Biochemist: The target is the iron (metal) dependent repressor of the DtxR family from Anaerotignum.

Target sequence: MKLQESGENYLETILILEKRNGIARSVDVATELGFSKPSVSRAVSILKEGGYVTIGNIGQLLLTDKGRQVAQNIYDRHCFIKECLMFLGVSPETAEADACRLEHVLSEETLSCMKAHYESHMAEQKS

Starting binder sequence: MSKRELARIYYEEGARALRKKEKRKGKKSEKDDKLLPILLIKLFTYVWDGSEEQIKEAYKSFMEALKKS

A model of the two together, with the target as the first chain:
């Protein structure tokens, strides 16, 4: 069963909050995404039922291995797209906004090819 | 003047044009959403492996596709 784009956004946000704050709470997810608490609660229930998240001892959101793999994949896409845009000279603010938009459109195959190409040329540039 | 600067300018102009179209239509288009990543891929590639003419052509192709949809 394939996770929808909105579910991927939730998982990525949980990962980001974990990295930023050491903890991810549903209220912080709601704030980050600009969604209502009921909407976030429903989405979390679906993700929990799907095996992507669990609830910890103090009520925090925890990524399962399955959830972390998806979240890490989207996060890596985001970071690479932002890096490409900044390499071209796009401002960090604009690069961040555009990366959010583009991260769900690129295939993994396309992204992998772009990464290999970029890394090859960065190594050659130093010579 | 550099290929990198030219690519940035064309990317920003293309992104602006897409956002203007979305504002006019009042929604995103699934077909159009795929155009900007293609533009980025081409520009990013041509900065190293291409010419200024290819960079310009990538932008022109994007704008033509955006107008048709």
């Amino acid at each position: 069963m394939k996770l929808q784009e909105s579910g991927e956004n939730y998982l990525e946000t949980i990962l980001i909050l974990e990295k930023r704050n050491g903890i991810a709470r549903s209220v912080d997810v709601a704030t980050e995404l600009g969604f209502s608490k009921p909407s976030v609660s429903r989405a979390v229930s679906i993700l929990k039922e799907g095996g992507y998240v669990t609830i910890g001892n103090i009520g925090q959101l925890l990524l399962t291995d399955k959830g972390r793999q998806v979240a890490q994949n989207i996060y890596d896409r985001h970071c690479f797209i932002k890096e490409c845009l900044m390499f071209l000279g796009v401002s960090p603010e604009t690069a961040e906004a555009d990366a959010c938009r583009l991260e769900h459109v690129l295939s993994e195959e396309t992204l992998s090819c772009m990464k290999a190409h970029y890394e090859s040329h960065m190594a050659e540039q130093k010579s | 003047m550099s290929k990198r600067e030219l690519a940035r300018i064309y990317y920003e102009e293309g992104a602006r044009a897409l956002r203007k179209k979305e504002k006019r239509k009042g929604k995103k288009s699934e077909k159009d959403d795929k155009l900007l990543p293609i533009l980025l891929i081409k520009l990013f590639t041509y900065v190293w492996d291409g010419s200024e003419e290819q960079i310009k052509e990538a932008y022109k192709s994007f704008m033509e596709a955006l107008k048709k949809s």

Structural biologist: All structures and binding outcomes here are predicted from modeled complexes rather than measured.

Biochemist: The first trial makes the substitution D49N in the binder's second helix. How does it fare?

Structural biologist: It is far inferior to the starting design by the score. The binder's Asp49 hydrogen bonds to the target's His117 and His121, whereas the asparagine variant cannot be placed reliably on the target. Asparagine keeps the shape while changing the charge and hydrogen-bonding pattern, but with no dependable new contacts, the cause is uncertain. The starting sequence remains the working design.

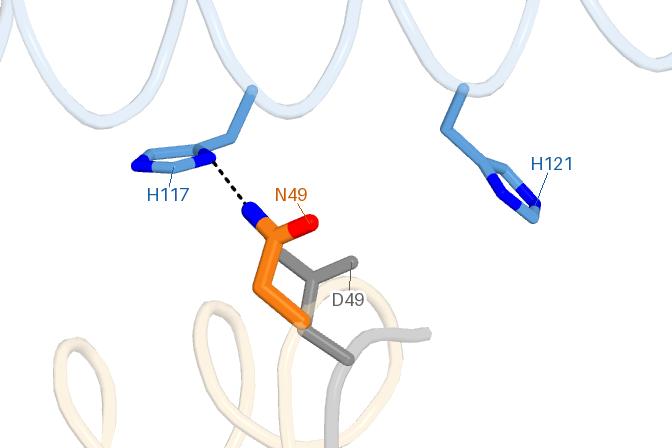
D49N beside target His117 and His121, with the old side chain in gray, the new one in orange and target residues in blue. Dashes in these pictures mark polar contacts in a single prediction; the text goes by what most predictions agree on, which may be fewer bonds.

Biochemist: What happens with R4Q+R8L+P37F?

Structural biologist: By the score, that variant is far inferior. In the binder's first helix, Arg4 lies against target Phe87 and Leu88, and Arg8 against target Leu88, Gly89 and Val90. In its second, Pro37 meets target Leu102, Val105 and Leu106. No convincing complex emerges after the change. Shortening the arginines or crowding the proline's site could be responsible, but the trial cannot separate them.

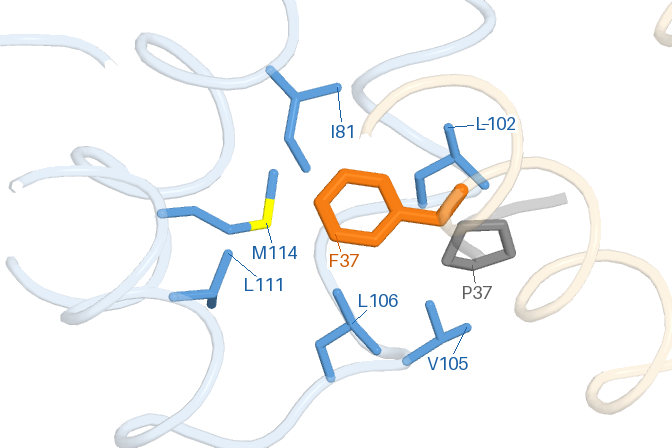
P37F among target residues including Leu102, Val105 and Leu106.

Biochemist: And R4K+L36I+T45F?

Structural biologist: It too is inferior by the score, by a wide margin. Besides altering binder Arg4, it changes the branching of Leu36, which rests on target Leu102, and puts a ring in place of Thr45, which only grazes target His117. The binder's placement becomes uncertain, and no single substitution can be blamed.

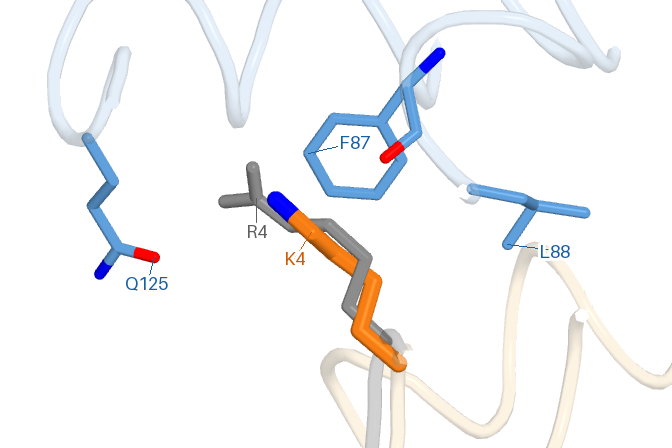
R4K with target Phe87, Leu88 and Gln125.

Biochemist: What does V47F do in the second helix?

Structural biologist: The score is about level, so the working design keeps valine. Binder Val47 touches target Phe87, and phenylalanine reaches target Leu88 as well. Binder Arg4 gains a hydrogen bond to the backbone of target Phe87, and binder Leu40 meets target Met114. However, binder Ile41 leaves target Leu106, and binder Asp49 loses its hydrogen bond to target His117. The gains and losses may cancel.

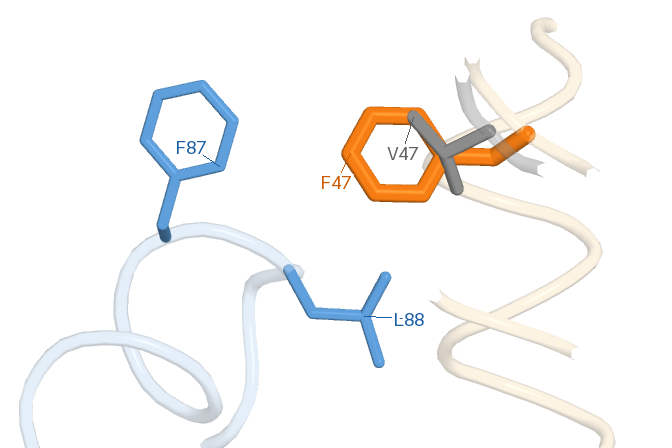
V47F next to target Phe87 and Leu88.

Biochemist: How about E12R, in the first helix?

Structural biologist: That proves far inferior by the score. Binder Glu12 only brushes target Val90, yet with arginine there is no trustworthy arrangement of the two proteins. The substitution reverses a charge, but the contacts do not explain so large an effect.

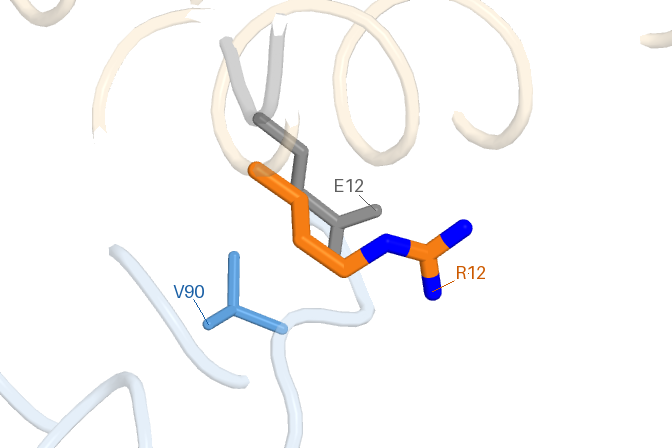
E12R near target Val90.

Biochemist: The next trial combines L40R+I41L+F44L. What is the result?

Structural biologist: The combination is greatly inferior by the score. These positions form a hydrophobic stripe on the binder's second helix: Leu40 meets target Leu85, Ile41 meets target Leu106, Thr110 and Met114, and Phe44 meets target Cys84, Phe87 and Tyr118. The variant has no well-defined position on the target. Burying arginine's charge on a nonpolar surface is a plausible cause, though that substitution is not tested alone.

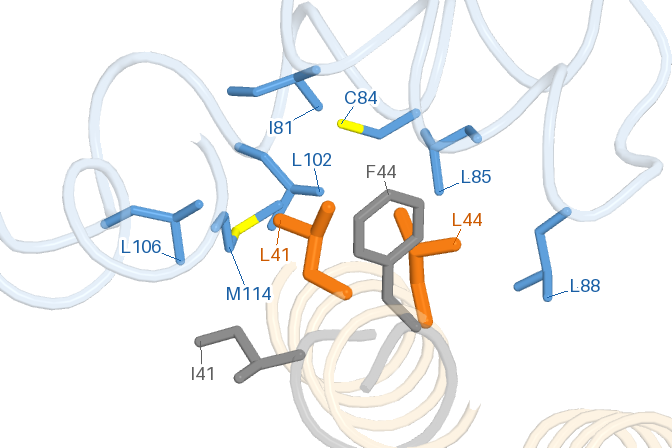
I41L+F44L amid target residues including Cys84, Leu85, Leu106 and Met114.

Biochemist: What about K34E, earlier in that helix?

Structural biologist: It leaves the score essentially unchanged and is not kept. Whether lysine or glutamate, binder residue 34 hardly reaches target Val105, which may be why either charge is tolerated. A new contact between binder Trp48 and target Gln125 brings no evident benefit.

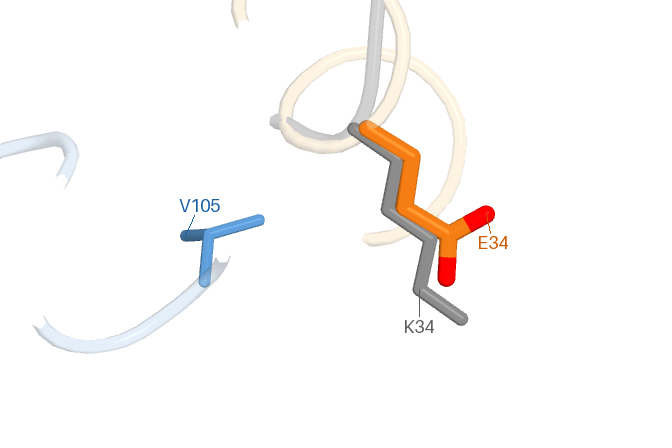
K34E beside target Val105.

Biochemist: How does I41A compare?

Structural biologist: It is superior by the score and joins the working design. Binder Ile41 spans target Leu106, Thr110 and Met114, while alanine retains only Met114. Elsewhere, binder Asp49 now settles against target His117. My inference is that a small side chain lets the helix sit more comfortably, and alanine also favors helices more than the beta-branched isoleucine does. Touching more of the target is not automatically an advantage.

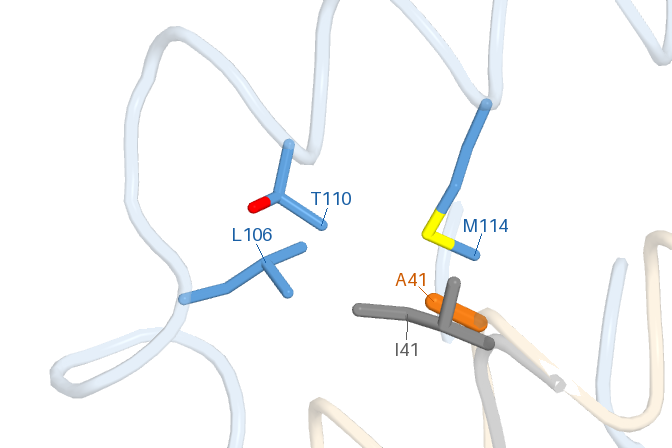
I41A with target Leu106, Thr110 and Met114.

Biochemist: With Ala41 in the binder, what does R4E do?

Structural biologist: The result is far inferior by the score. Binder Arg4 lies along target Phe87 and Leu88, and with glutamate the complex is no longer predicted with confidence. Arginine offers a long aliphatic stem and a positive group that suits aromatic rings. Glutamate is shorter and negative, so either reach or charge could matter.

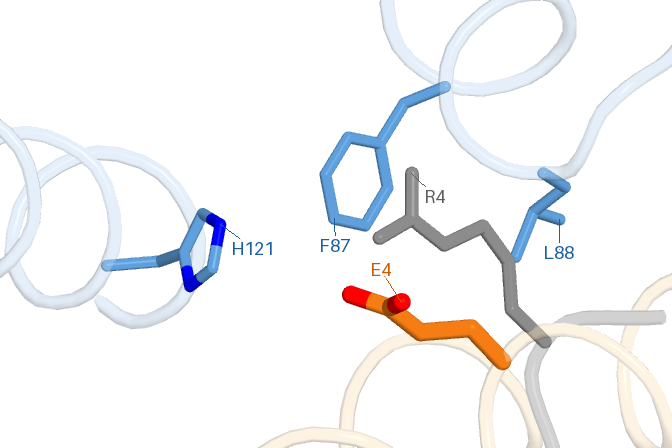
R4E near target Phe87, Leu88 and His121.

Biochemist: And E22I+L40Q+A41T?

Structural biologist: That is also far inferior by the score. In the working design, Glu22 forms a salt bridge with target Arg101, Leu40 contacts target Leu85 and Met114, and Ala41 contacts that same methionine. The variant yields no reliable complex. It removes the salt bridge's acid and puts polar groups on a hydrophobic face. I suspect the latter, but the effects are entangled.

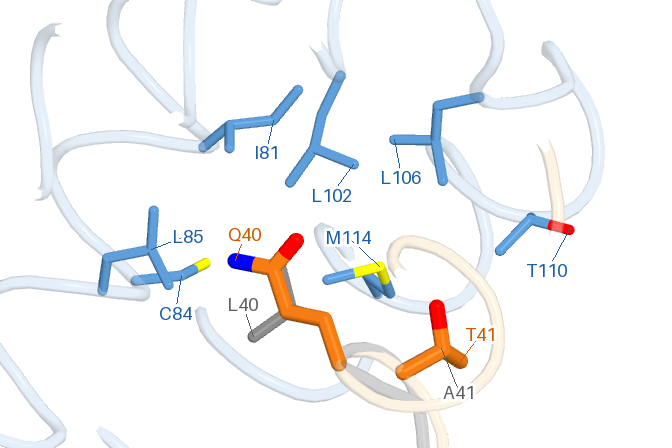
L40Q+A41T laid onto the working design's pose, with target residues including Leu85, Leu106 and Met114.

Biochemist: What comes of W48L, in the second helix?

Structural biologist: By the score it is superior, so the working design now carries I41A+W48L. Binder Trp48 contacts target Phe87, His117, His121 and Met122. Leucine keeps the first three and trades Met122 for Tyr118. Binder Val47 also gains target Leu88, while binder Tyr11 loses a contact with target Val90. The smaller hydrophobic side chain may nest among the target's rings more easily than the broad, rigid indole.

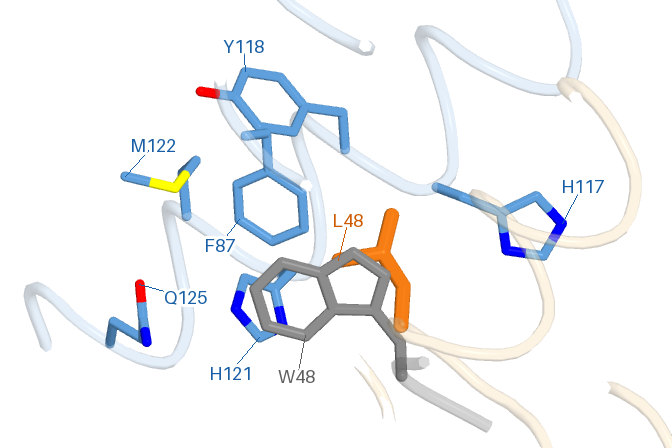
W48L among target residues including Phe87, His117, Tyr118, His121 and Met122.

Biochemist: How does Y11R fare, in the first helix?

Structural biologist: It is inferior by the score, and greatly so. Binder Tyr11 rests against target Leu85 and Asp98 and hydrogen bonds to that aspartate. Arginine could in principle pair with the acid, but the variant finds no dependable placement. The site seems to suit tyrosine's combination of a ring for packing and a hydroxyl for hydrogen bonding.

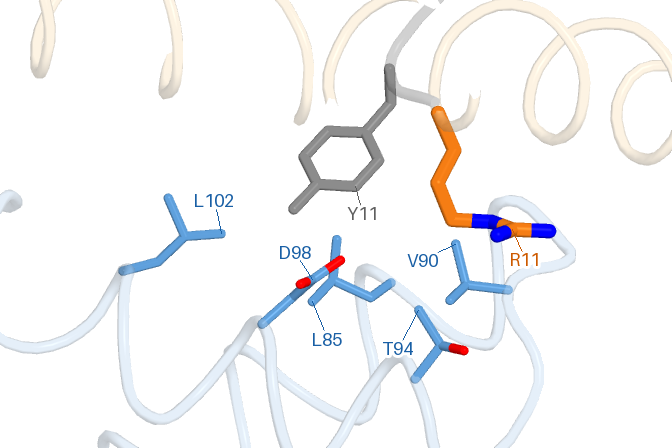
Y11R with target residues including Leu85, Val90 and Asp98.

Biochemist: What is the outcome for V47Y?

Structural biologist: That variant is far inferior by the score. Tyrosine touches target Phe87 and Leu88, as valine now does, and binder Leu40 gains target Met114. Yet binder Arg4, Phe44 and Leu48 all lose contact with target Phe87, suggesting that tyrosine disrupts its neighbors' packing. Phenylalanine is tolerated here in an earlier design, so size alone is a poor explanation. The hydroxyl or the changed surroundings may make the difference.

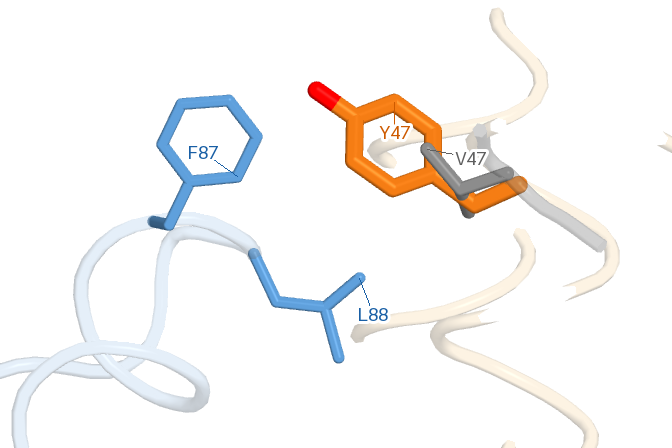
V47Y beside target Phe87 and Leu88.

Biochemist: What does F44A do?

Structural biologist: It makes the design far inferior by the score. Binder Phe44 bridges two target helices, touching Cys84 and Phe87 on one and Met114 and Tyr118 on the other. With alanine, the prediction gives no credible complex. A methyl group probably leaves too much of that hydrophobic space empty.

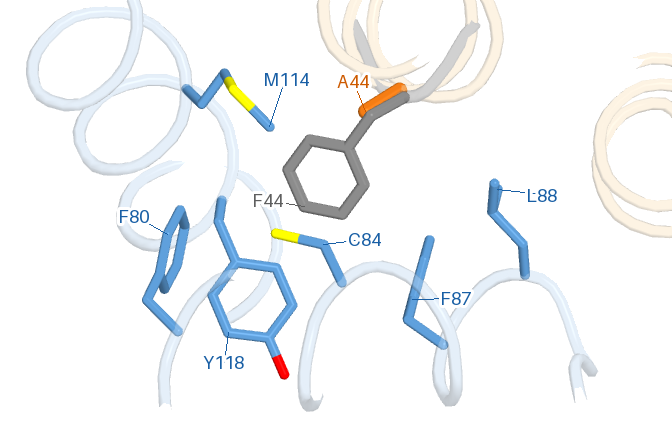
F44A laid onto the working design's pose, with target residues including Cys84, Phe87, Met114 and Tyr118.

Biochemist: And D49T?

Structural biologist: The two designs are comparable by the score, and aspartate stays. Binder Asp49 both leans on and hydrogen bonds to target His117, whereas threonine keeps only the packing. Binder Arg19 also comes near the similarly charged target Arg101. Neither the negative charge nor that hydrogen bond appears essential in this working design, which leaves the asparagine result in the starting design unexplained.

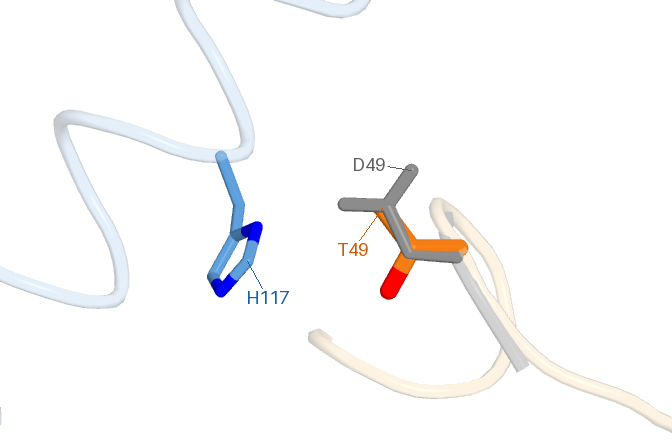
D49T next to target His117.

Biochemist: How does E22Y turn out, in the first helix?

Structural biologist: About even by the score, so it is not adopted. The salt bridge from binder Glu22 to target Arg101 disappears, and tyrosine finds no lasting partner on the target. Binder Asp33 loses its bridge to that arginine too, while binder Tyr11 regains target Val90. These salt bridges seem to contribute little, as is common when water competes for the charges.

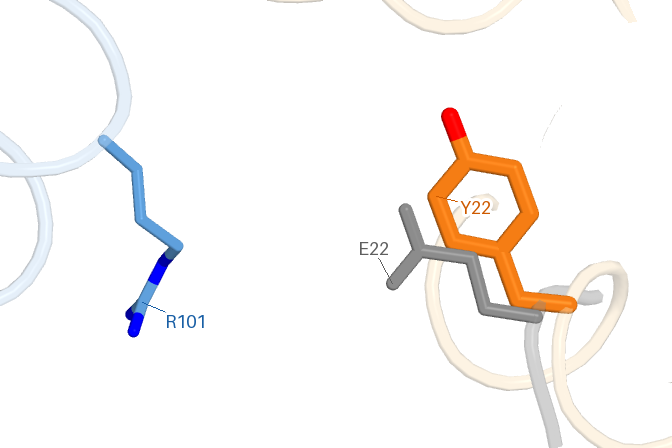
E22Y near target Arg101.

Biochemist: What about E22K at the same position?

Structural biologist: Again the score hardly moves, and glutamate stays. Lysine makes no persistent target contact. The bridges from binder positions 22 and 33 to target Arg101 are lost, but binder Lys28 also ceases to sit near that positive charge. Relief of repulsion might offset the loss, though both substitutions fit the simpler reading that this position is permissive.

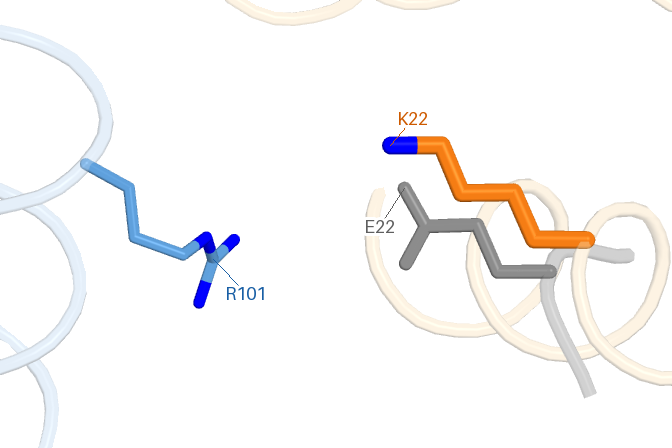
E22K near target Arg101.

Biochemist: How does F44L fare on its own?

Structural biologist: It roughly ties with the working design by the score, so phenylalanine is retained. Leucine reaches the same target residues, Cys84, Phe87, Met114 and Tyr118, and binder Leu40 gains target Met114. Taken with the alanine result, this suggests the site needs hydrophobic bulk but not necessarily a ring. It also shifts suspicion in L40R+I41L+F44L toward the other substitutions, although the background differs.

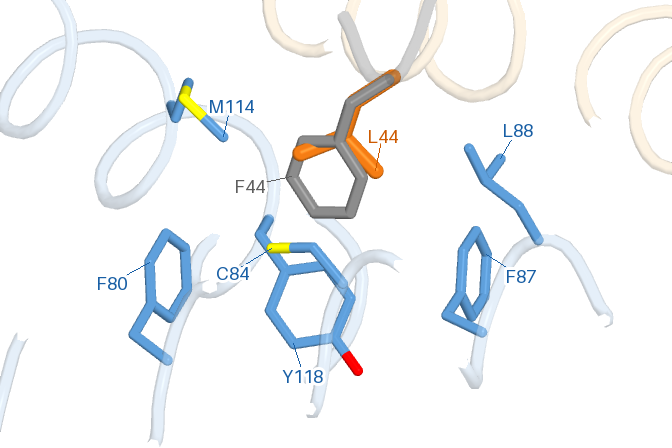
F44L among target residues including Cys84, Phe87, Met114 and Tyr118.

Biochemist: What happens with L18V+P37A+T45I?

Structural biologist: The variant is superior by the score, and all three substitutions are carried forward. Binder residue 18 only skims target Arg101, as leucine or valine. Binder Pro37 touches target Leu102, Val105 and Leu106, while alanine keeps just Leu106. Binder Thr45 rests on target His117, and isoleucine adds target Met114. Binder Asp33 also gains packing against target Arg101 and Val105. Alanine may regularize the helix, and isoleucine may extend its hydrophobic face, but no substitution can be credited individually.

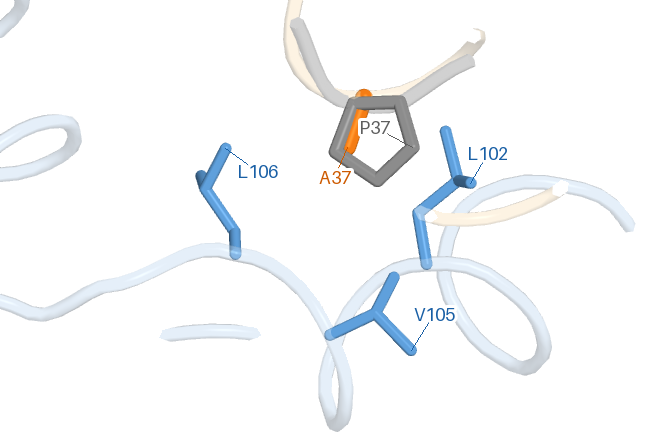
P37A with target Leu102, Val105 and Leu106.

Biochemist: Which design is best overall?

Structural biologist: The one carrying L18V+P37A+I41A+T45I+W48L. It is far superior to the start by the score, and its interface is predicted with confidence.

Final binder sequence: MSKRELARIYYEEGARAVRKKEKRKGKKSEKDDKLLAILLAKLFIYVLDGSEEQIKEAYKSFMEALKKS

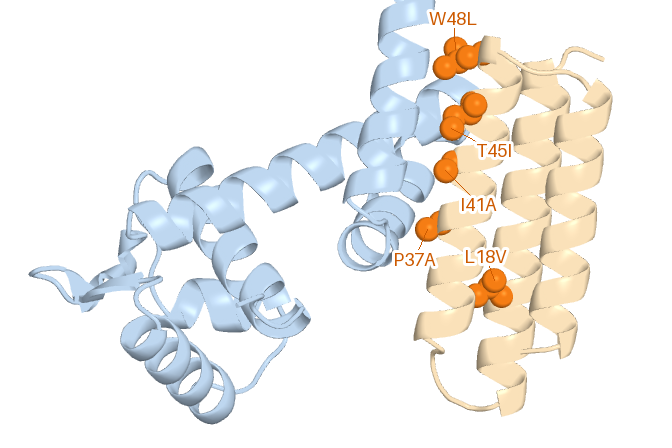
The whole final complex, with the target in pale blue, the binder in pale orange and side chains that differ from the start as orange spheres.

Biochemist: So what does this target want from a binder?

Structural biologist: The predictions favor a hydrophobic face on the binder's second helix, with each side chain sized to its site. Position 44 needs bulk, from phenylalanine or leucine, against target Cys84, Phe87, Met114 and Tyr118. Alanine is preferred to isoleucine at 41, and leucine to tryptophan at 48. Binder Leu36 and Leu40 cover target Leu102 and Leu85, respectively, and valine suffices at 47. Binder Ala37 and Ile45 are supported only as a group with Val18.

On the binder's first helix, the models favor keeping Arg4 against target Phe87 and Leu88, and Tyr11 against target Leu85 and Asp98. Binder Arg8 covers the target loop at Gly89 and Val90, though it is never changed alone. Binder positions 22 and 34 tolerate charge reversal, and 49 accepts aspartate or threonine beside target His117.

The predictions disfavor emptying the space at binder position 44 and disturbing the packing around target Phe87, as V47Y appears to do. They also count against R4E, Y11R and, for less clear reasons, E12R and D49N. Polar or charged side chains at binder position 40 look risky, although that evidence comes only from combined substitutions.